# Designing a minibinder against a peptidase S53 domain-containing protein

How does a small protein grip a surface that is mostly hydrocarbon and backbone? The site on this target, a peptidase S53 domain-containing protein from Agaricomycetes, posed that problem. Its helices were rich in leucine, valine and alanine, whose side chains cannot form hydrogen bonds, and charged residues were few.

Target sequence: MALGARGVSVIFASGDGGVGGGSQGESCTSFIPTFPAGCPFVTTVGATQSVDETSASFSSGGFSNIFTRPSYQASSVATYLTALGSTNAGRFNVGGRGFPDVAAQGNLFEIVVDGEAVLVSGTECSSTIFASIISIINDHRIQADLPVLGFLNPFLYMLNPLVFFDITTGNNPGCLTSGFSAQAGWDPVTGLGTLCTVVLAAAAGVRL

Starting binder sequence: DERLTIPVRDKDGNPLSLVIRFDDDDNTMRSFGPDGEELARAPRENLDDYAPIFLAAKAHLEANDLTPDPRDATYDDDD

The predicted pose of the binder on its target:
């Protein structure tokens, strides 16, 4: 919270357990939202996969049991809940902060470890990709004597659907269920979708 | 001056464009719908100034059942 108020973007991975918290294979009566992914003052990043950009099945997401829904996502989440209807009723906190907020590629991502290229997967890859884009935009803003972006979420939700490729396929199984499904608009698997960098940069007053 | 062109499609799949212009002479940003109508304009000085531009564009897309494809957006010099 204090870091967001001071103009710092706090970015977290949503987790790799679908609706099951740390594990997708276990029985659970209620879905297990991850922490601190549900904090309303961080930007939480889920995972997509493939060239087609579908949700990654491990992408954690859902609704916080701790934090209530912030105003910046109220309409987006209400639209999702209307389309969801009674599916999984009783397994999640309907009034909770929905997450993730956005997504990025999280499957078979090549990184360099100890001087060697390896392939990794997970929402840590996704959050690193998103954070790198924000860092580049902020570098350009600093050079133009503009303030850094700070807390992103109200800006990101305001810009939807102009700056995101919407992910509408896939789900995040767990608790012996199919989990939530990606749907048009915001969803608790991939959030608003994947970022279209050129449009976000323009909306942030810079050209990359 | 510069412009950002965002492809959009109507409900029948017909291609159209949403345009954001950046005018260097008076440091303004303006948004335009597919028919060339100006939707909003604002100073280009800080993040709060951009909100009317993008909110008007978003409202226009919703009112007209337009679906953007921002992955194909282009940023061009208008000269």
């Amino acid at each position: 919270m204090a870091l967001g108020a001071r103009g710092v973007s706090v970015i977290f991975a949503s987790g790799d357990g679908g609706v099951g918290g740390g594990s997708q294979g276990e029985s659970c009566t209620s879905f297990i939202p991850t922490f601190p992914a549900g904090c309303p003052f961080v930007t939480t990043v889920g995972a997509t996969q493939s060239v087609d950009e579908t949700s990654a099945s491990f992408s954690s997401g859902g609704f916080s049991n701790i934090f209530t829904r912030p105003s910046y996502q109220a309409s987006s989440v209400a639209t999702y809940l209307t389309a969801l209807g009674s599916t999984n009723a009783g397994r999640f906190n309907v009034g909770g902060r929905g997450f993730p907020d956005v997504a990025a590629q999280g499957n078979l991502f090549e990184i360099v470890v100890d001087g060697e290229a390896v392939l990794v997967s997970g929402t840590e890859c996704s959050s690193t990709i998103f954070a790198s884009i924000i860092s580049i935009i902020n570098d350009h803003r600093i050079q133009a004597d503009l303030p850094v972006l700070g807390f992103l979420n109200p800006f990101l939700y305001m810009l939807n659907p102009l700056v995101f490729f919407d992910i509408t396929t896939g789900n995040n199984p767990g608790c012996l269920t199919s989990g939530f499904s990606a749907q048009a608009g915001w969803d608790p698997v991939t959030g608003l979708g994947t970022l279209c960098t050129v449009v976000l940069a323009a909306a942030a007053g810079v050209r990359l | 001056d510069e412009r950002l062109t965002i492809p959009v499609r109507d409900k029948d799949g017909n291609p159209l464009s949403l345009v954001i212009r950046f005018d260097d002479d008076d440091n303004t940003m303006r948004s335009f719908g597919p028919d060339g109508e100006e939707l909003a304009r604002a100073p280009r000085e800080n993040l709060d100034d951009y909100a009317p531009i993008f909110l008007a564009a978003k409202a226009h897309l919703e009112a007209n059942d337009l679906t953007p494809d921002p992955r194909d957006a282009t940023y061009d010099d208008d000269d």

Every structure and binding outcome described here was computed, not measured. Each trial mutated the current lead, meaning the best design up to that point. Mutations always refer to the 79-residue binder, and contact partners belong to the target.

## The binder's loops, helix and strands

In trial 1, with the loop mutation Arg44Met, predicted binding came out stronger than for the starting design. Arg44 had made no stable contact, and methionine only grazed target Arg207. Binder Asp24 gained a salt bridge to that arginine and binder Phe22 settled against it, although binder Tyr75 lost its backbone hydrogen bond there. Removing a positive charge may have made Arg207 easier to accommodate. Met44 was carried forward.

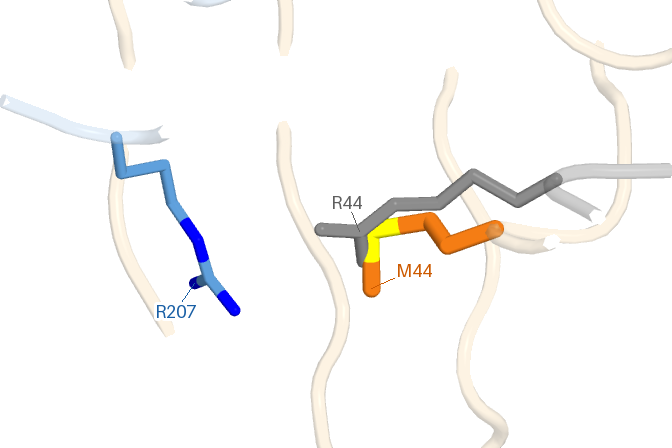
Arg44Met beside target Arg207, with the old side chain gray, the new one orange and the target blue. Dashes in these pictures mark polar contacts in a single prediction; the text counts only contacts that most of the models share.

In trial 2, Leu55Phe made modelled binding weaker. This helix leucine had rested on target Met158. The ring reached Leu159 as well, but binder Ala51 lost its own contact with Met158, suggesting that the extra bulk disturbed neighbouring packing. Leu55 stayed.

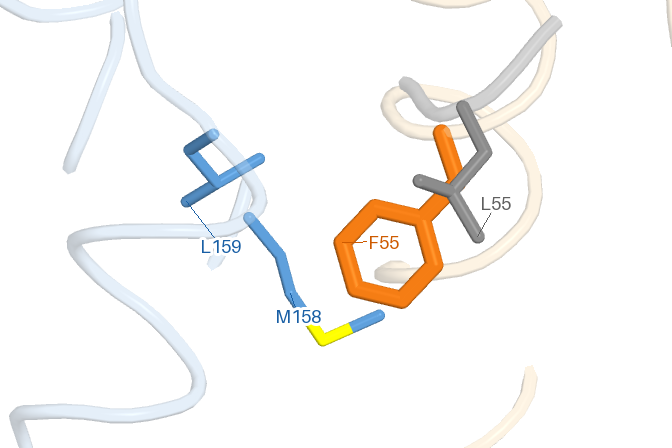
Leu55Phe with target Met158 and Leu159.

The read on trial 3, Pro70Glu, was a large predicted loss in affinity. The loop proline had lain against target Leu162 and Cys196, whereas glutamate merely brushed Phe165. A flexible, charged side chain was probably a poor substitute for a rigid ring on this nonpolar patch, and Pro70 was kept.

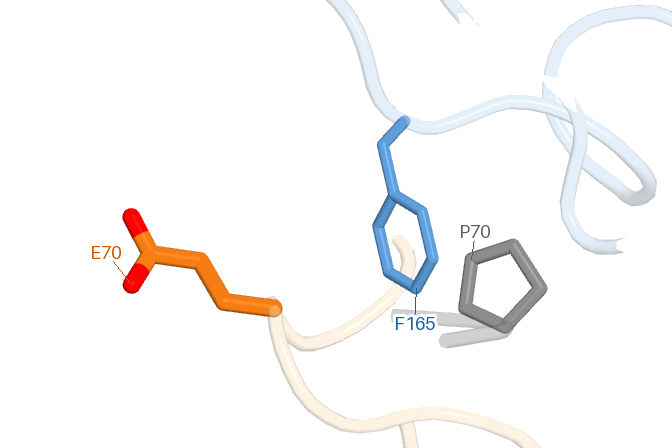
Pro70Glu near target Phe165, with the old binder laid onto the new pose.

Trial 4 examined Phe22Asp, and the computed result was a loss relative to the current lead. The ring, on the second strand, had supported target Arg207. Aspartate found no lasting partner, and binder Asp24 lost its salt bridge too. The arginine apparently benefited more from an aromatic face here than from another negative charge. Phe22 remained.

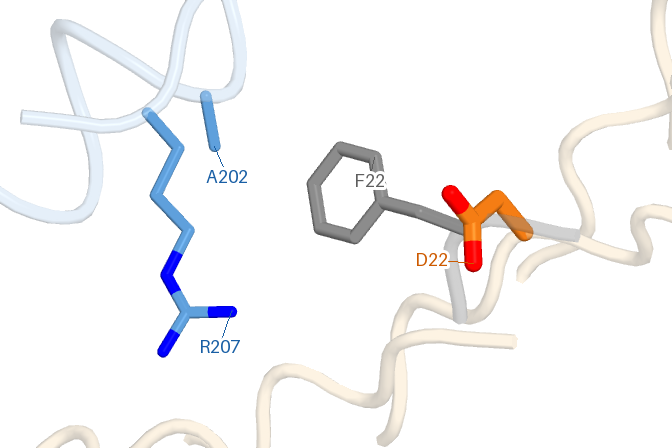
Phe22Asp with target Ala202 and Arg207.

For Ile6Glu, in trial 5, the predicted binding outlook was strongly negative. Isoleucine on the first strand had met target Val199. The variant could not be placed reliably on the target, so its contacts were unknown, but the cost of burying a carboxylate against valine was a plausible cause. Ile6 was retained.

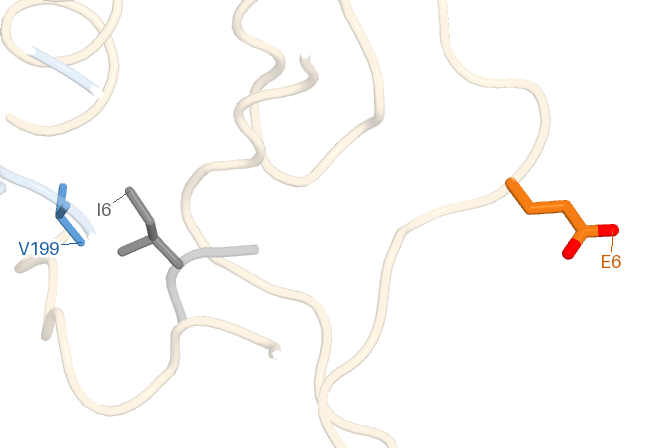
Ile6Glu near target Val199, with the variant laid onto the earlier design's pose.

## The strands and the target's Val198–Ala204 stretch

In trial 6, the predicted affinity conferred by Met29Ile exceeded that of the current lead. Methionine on the third strand had skimmed target Ala202, while isoleucine made no persistent contact. Elsewhere, binder Phe54 gained target Val199, binder Pro68 gained Leu162 and binder Leu47 gained Leu146, though other contacts lapsed, including the Asp24 salt bridge. Beta-branched residues suit strands, so the benefit may have come indirectly through the fold. Ile29 joined Met44 in the lead.

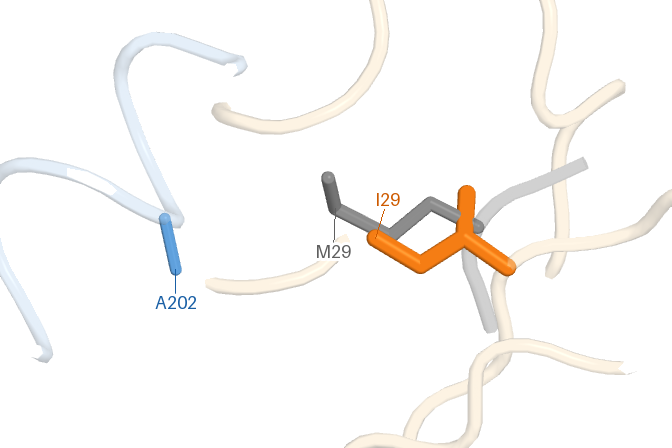
Met29Ile near target Ala202.

With Ala42Ser, in trial 7, modelled binding came out about equal to the current lead. Neither residue at this fourth-strand position engaged the target, and contact shifts elsewhere brought no clear net change. The serine was not adopted.

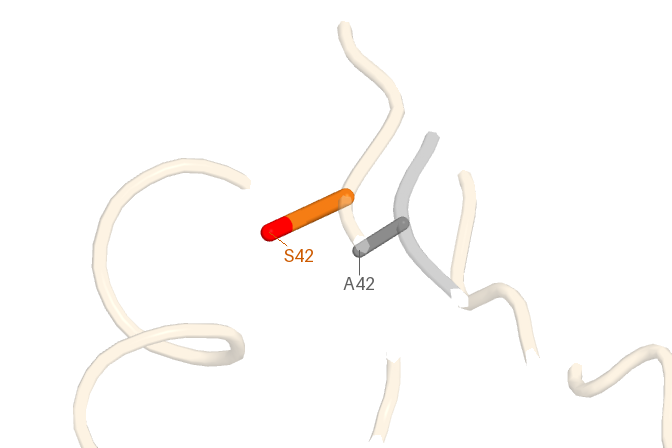
Ala42Ser, with no target residue close enough to be drawn.

In trial 8, Ile6Phe and Met44Gln together made predicted binding much weaker. Phe6 kept target Val199 and added Leu162, while Gln44, like methionine, only grazed Arg207. Binder Phe54 lost Val199 and Ala202, so the new ring may have crowded it, although the two mutations were not separated. Both were discarded.

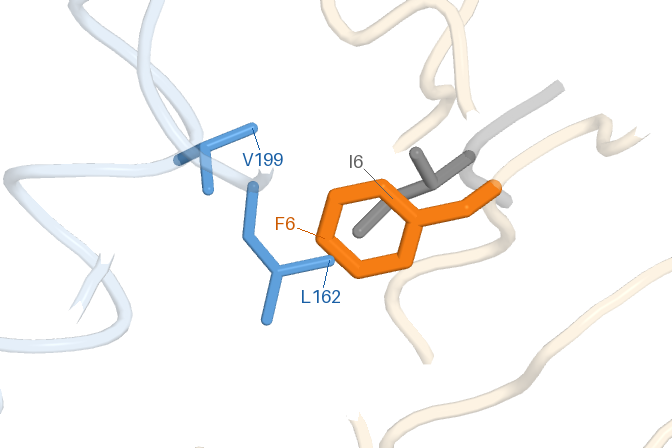
Ile6Phe with target Leu162 and Val199.

Trial 9, Leu4Phe, read as a large loss in computed affinity. This first-strand leucine had only light contact with target Val198 and Ala202, yet the variant yielded no trustworthy bound arrangement. Perhaps the ring did not fit, since light contact need not mean spare room. Leu4 stayed.

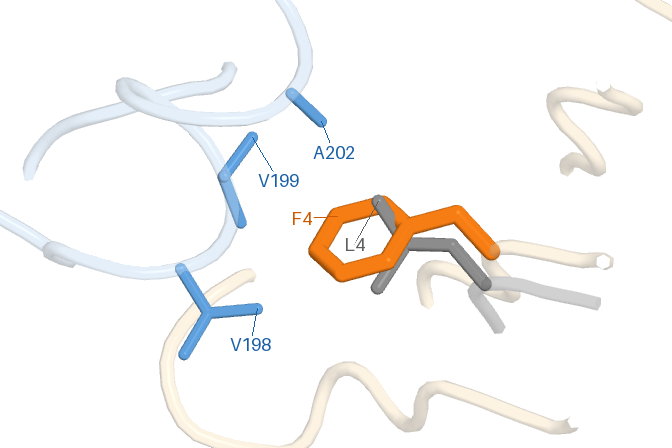
Leu4Phe with target Val198, Val199 and Ala202.

## The binder's helix and surrounding loops

Trial 10 tested Tyr50Phe with Pro68Val, and the prediction was a loss relative to the current lead. Both loop positions gave up packing: residue 50 kept target Gly205 but lost Ala203, and residue 68 kept target Pro161 but lost Leu162. The missing hydroxyl, the missing proline ring or both could have been responsible. Neither mutation was kept.

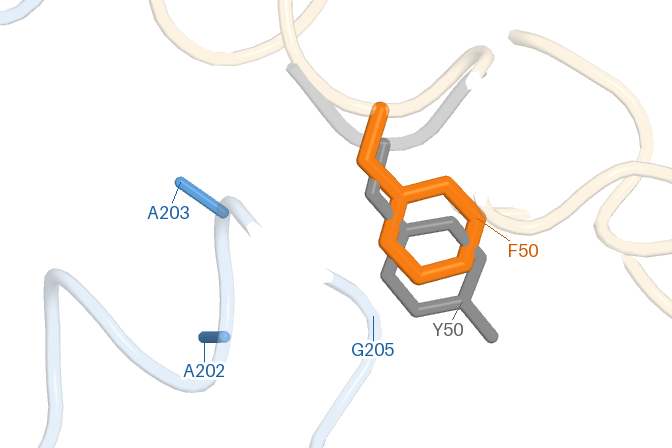
Tyr50Phe with target Ala202, Ala203 and Gly205.

The modelled outlook for Phe54Tyr, in trial 11, was negative. From the helix, phenylalanine had nestled among target Leu162, Val199, Ala202 and Ala203. Tyrosine gained Leu159 and a hydrogen bond to the Ala203 backbone but left Val199 and Ala202, and binder Ile6 also lost Val199. The hydroxyl seemed to shift the ring out of its nonpolar seat, a cost the new bond did not repay. Phe54 remained.

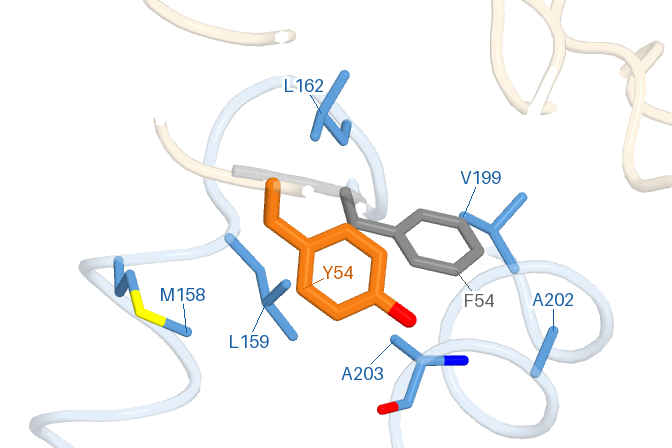
Phe54Tyr among target Met158, Leu159, Leu162, Val199, Ala202 and Ala203.

In trial 12, the expected affinity conferred by Asp35Gly and Glu37Asp surpassed that of the current lead. Neither loop position held the target before or after. Elsewhere, binder Asp24 regained its salt bridge to Arg207, binder Asp48 formed a backbone hydrogen bond to Arg141, and binder Asp49 met Ala204. Glycine may have eased a turn, but local contacts did not explain the gain, and neither mutation could be credited alone. Both were carried forward.

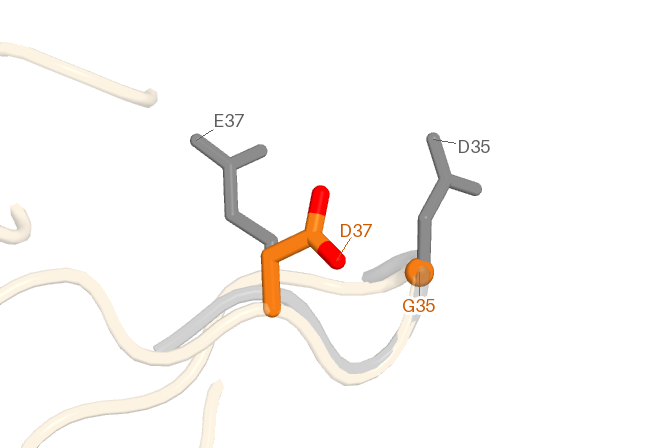
Asp35Gly and Glu37Asp, with no target residue near enough to be drawn.

With Leu55Lys and Arg71Ser, in trial 13, predicted binding came out weaker than for the current lead. Lysine preserved the helix contact with target Met158. Binder Arg71 had reached from its loop to form a salt bridge with target Glu53 and lie along Phe165 and Cys196, whereas serine lost the bridge and scarcely reached the other two. That was a plausible cause, though lysine may have contributed. The lead was unchanged.

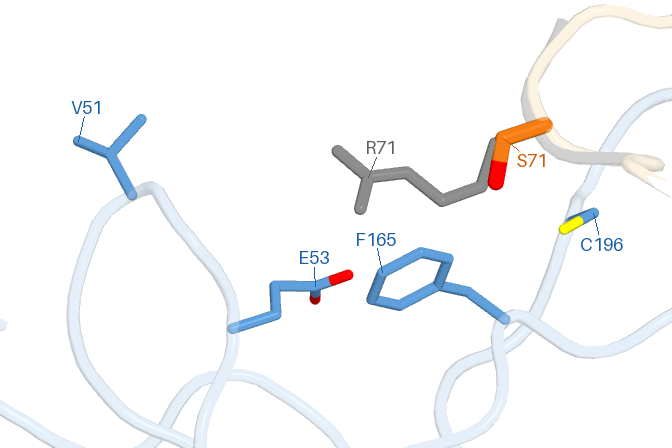
Arg71Ser with target Val51, Glu53, Phe165 and Cys196.

In trial 14, Tyr50Arg with Arg71Ser made computed binding far weaker. Serine again gave up the bridge to target Glu53. Arg50 still touched Gly205 but lost both the packing and the backbone-to-backbone hydrogen bond with Ala203, and binder Asp48 and Asp49 let go of Arg141 and Ala204. The steeper fall than in trial 13 suggested that arginine at 50 was less well tolerated than lysine at 55. Both mutations were dropped.

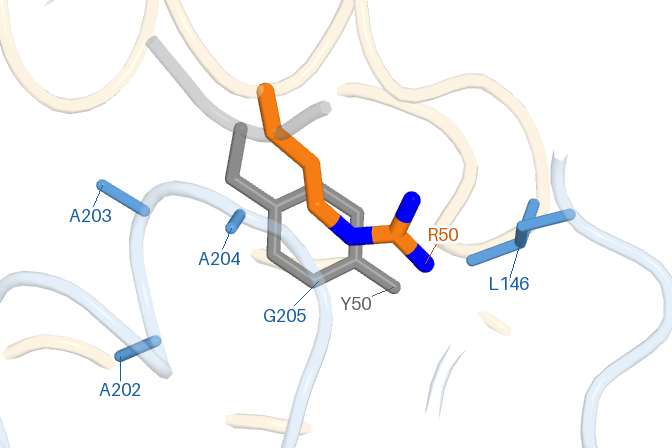
Tyr50Arg with target Leu146 and Ala202 through Gly205.

The read on Ala57Ile, in trial 15, was a predicted loss in affinity. The helix alanine had hardly reached target Leu162. Isoleucine packed against it, but binder Lys58 lost its packing with Leu162 and Asn160. As in trial 2, a larger residue appeared to gain contact at a neighbour's expense. Ala57 stayed.

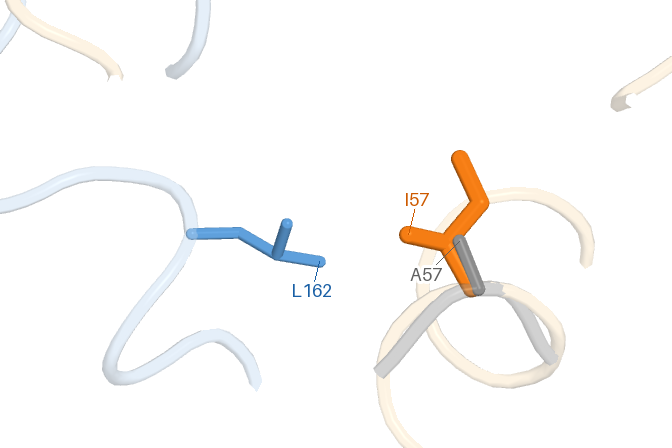
Ala57Ile beside target Leu162.

## Around target Ala202, Ala203 and Arg207

Trial 16 examined Ile29Val with Tyr50Met, and modelled binding fell below that of the current lead. Position 29 remained off the target. Met50 kept packing against Ala203 but lost Gly205 and the backbone hydrogen bond, and binder Asp48 and Asp49 again lost Arg141 and Ala204. Tyrosine may have held this loop in shape, though an effect of valine on the fold could not be excluded. Neither mutation was adopted.

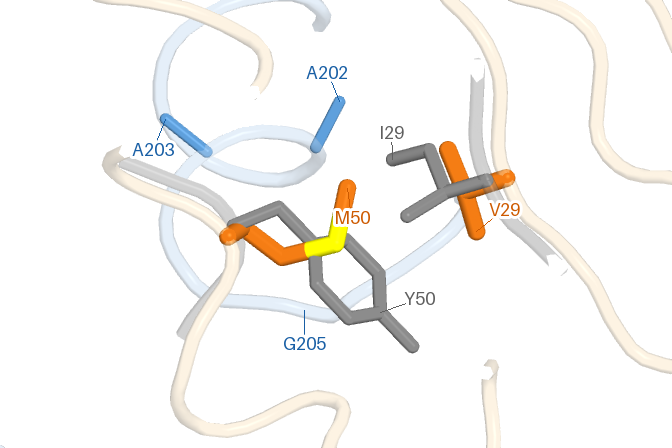
Tyr50Met and Ile29Val with target Ala202, Ala203 and Gly205.

Trial 17 repeated Phe54Tyr on the newer lead, and the predicted outlook was strongly negative. The ring again traded target Val199 and Ala202 for Leu159, this time without a hydrogen bond, and binder Ile6 again lost Val199. Seeing this in two backgrounds strengthened the inference that the position preferred a wholly nonpolar ring. Phe54 was kept.

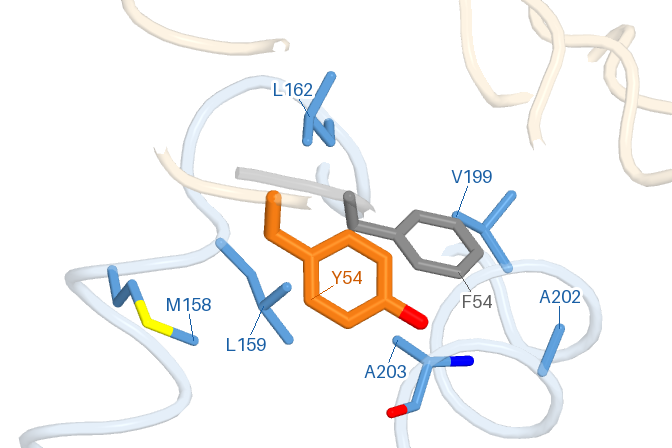
Phe54Tyr with target Met158, Leu159, Leu162, Val199, Ala202 and Ala203.

In trial 18, the computed affinity conferred by Phe22Tyr and Asp24Gln trailed far behind that of the current lead. Tyr22 hydrogen-bonded to the backbone of target Ala202 instead of lying against Arg207, and neutral Gln24 lost the loop's salt bridge. Binder residues 48 to 50 lost contacts as well. Releasing Arg207 probably mattered, but the blame could not be divided between the mutations. Both were rejected.

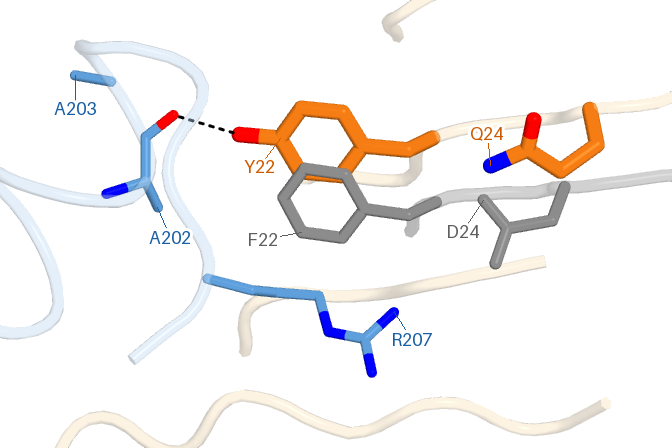
Phe22Tyr and Asp24Gln with target Ala202, Ala203 and Arg207.

## The whole interface

The best design was the lead from trial 12, carrying Met29Ile, Asp35Gly, Glu37Asp and Arg44Met. It was predicted to bind far better than the start, with a confidently modelled interface.

Final binder sequence: DERLTIPVRDKDGNPLSLVIRFDDDDNTIRSFGPGGDELARAPMENLDDYAPIFLAAKAHLEANDLTPDPRDATYDDDD

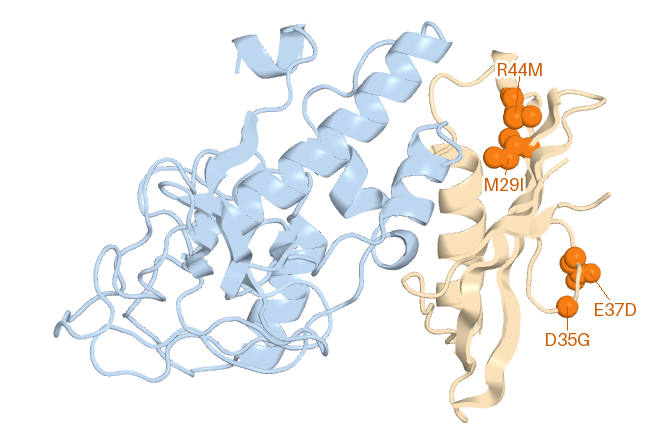
The final complex, with the target pale blue, the binder pale orange and the side chains that differ from the start as orange spheres.

The predictions favored a closely fitted nonpolar centre: binder Phe54 among target Leu162, Val199, Ala202 and Ala203, with binder Ile6 on Val199, Leu55 on Met158 and Pro70 on Leu162 and Cys196. At the rim, they favored an aromatic ring at binder position 22 against target Arg207. Paired mutations gave less direct support for an acidic Asp24 beside that arginine, a long, positive Arg71 reaching target Glu53, Tyr50 over Ala203 and Gly205, and Pro68 against Pro161 and Leu162.

The predictions disfavored charge at binder positions 6 and 70, extra bulk at 4, 55 and 57, and a hydroxyl on the ring at 54. The changes they rewarded all lay at positions with little or no target contact: uncharged methionine at 44, isoleucine at 29, and glycine at 35 together with aspartate at 37.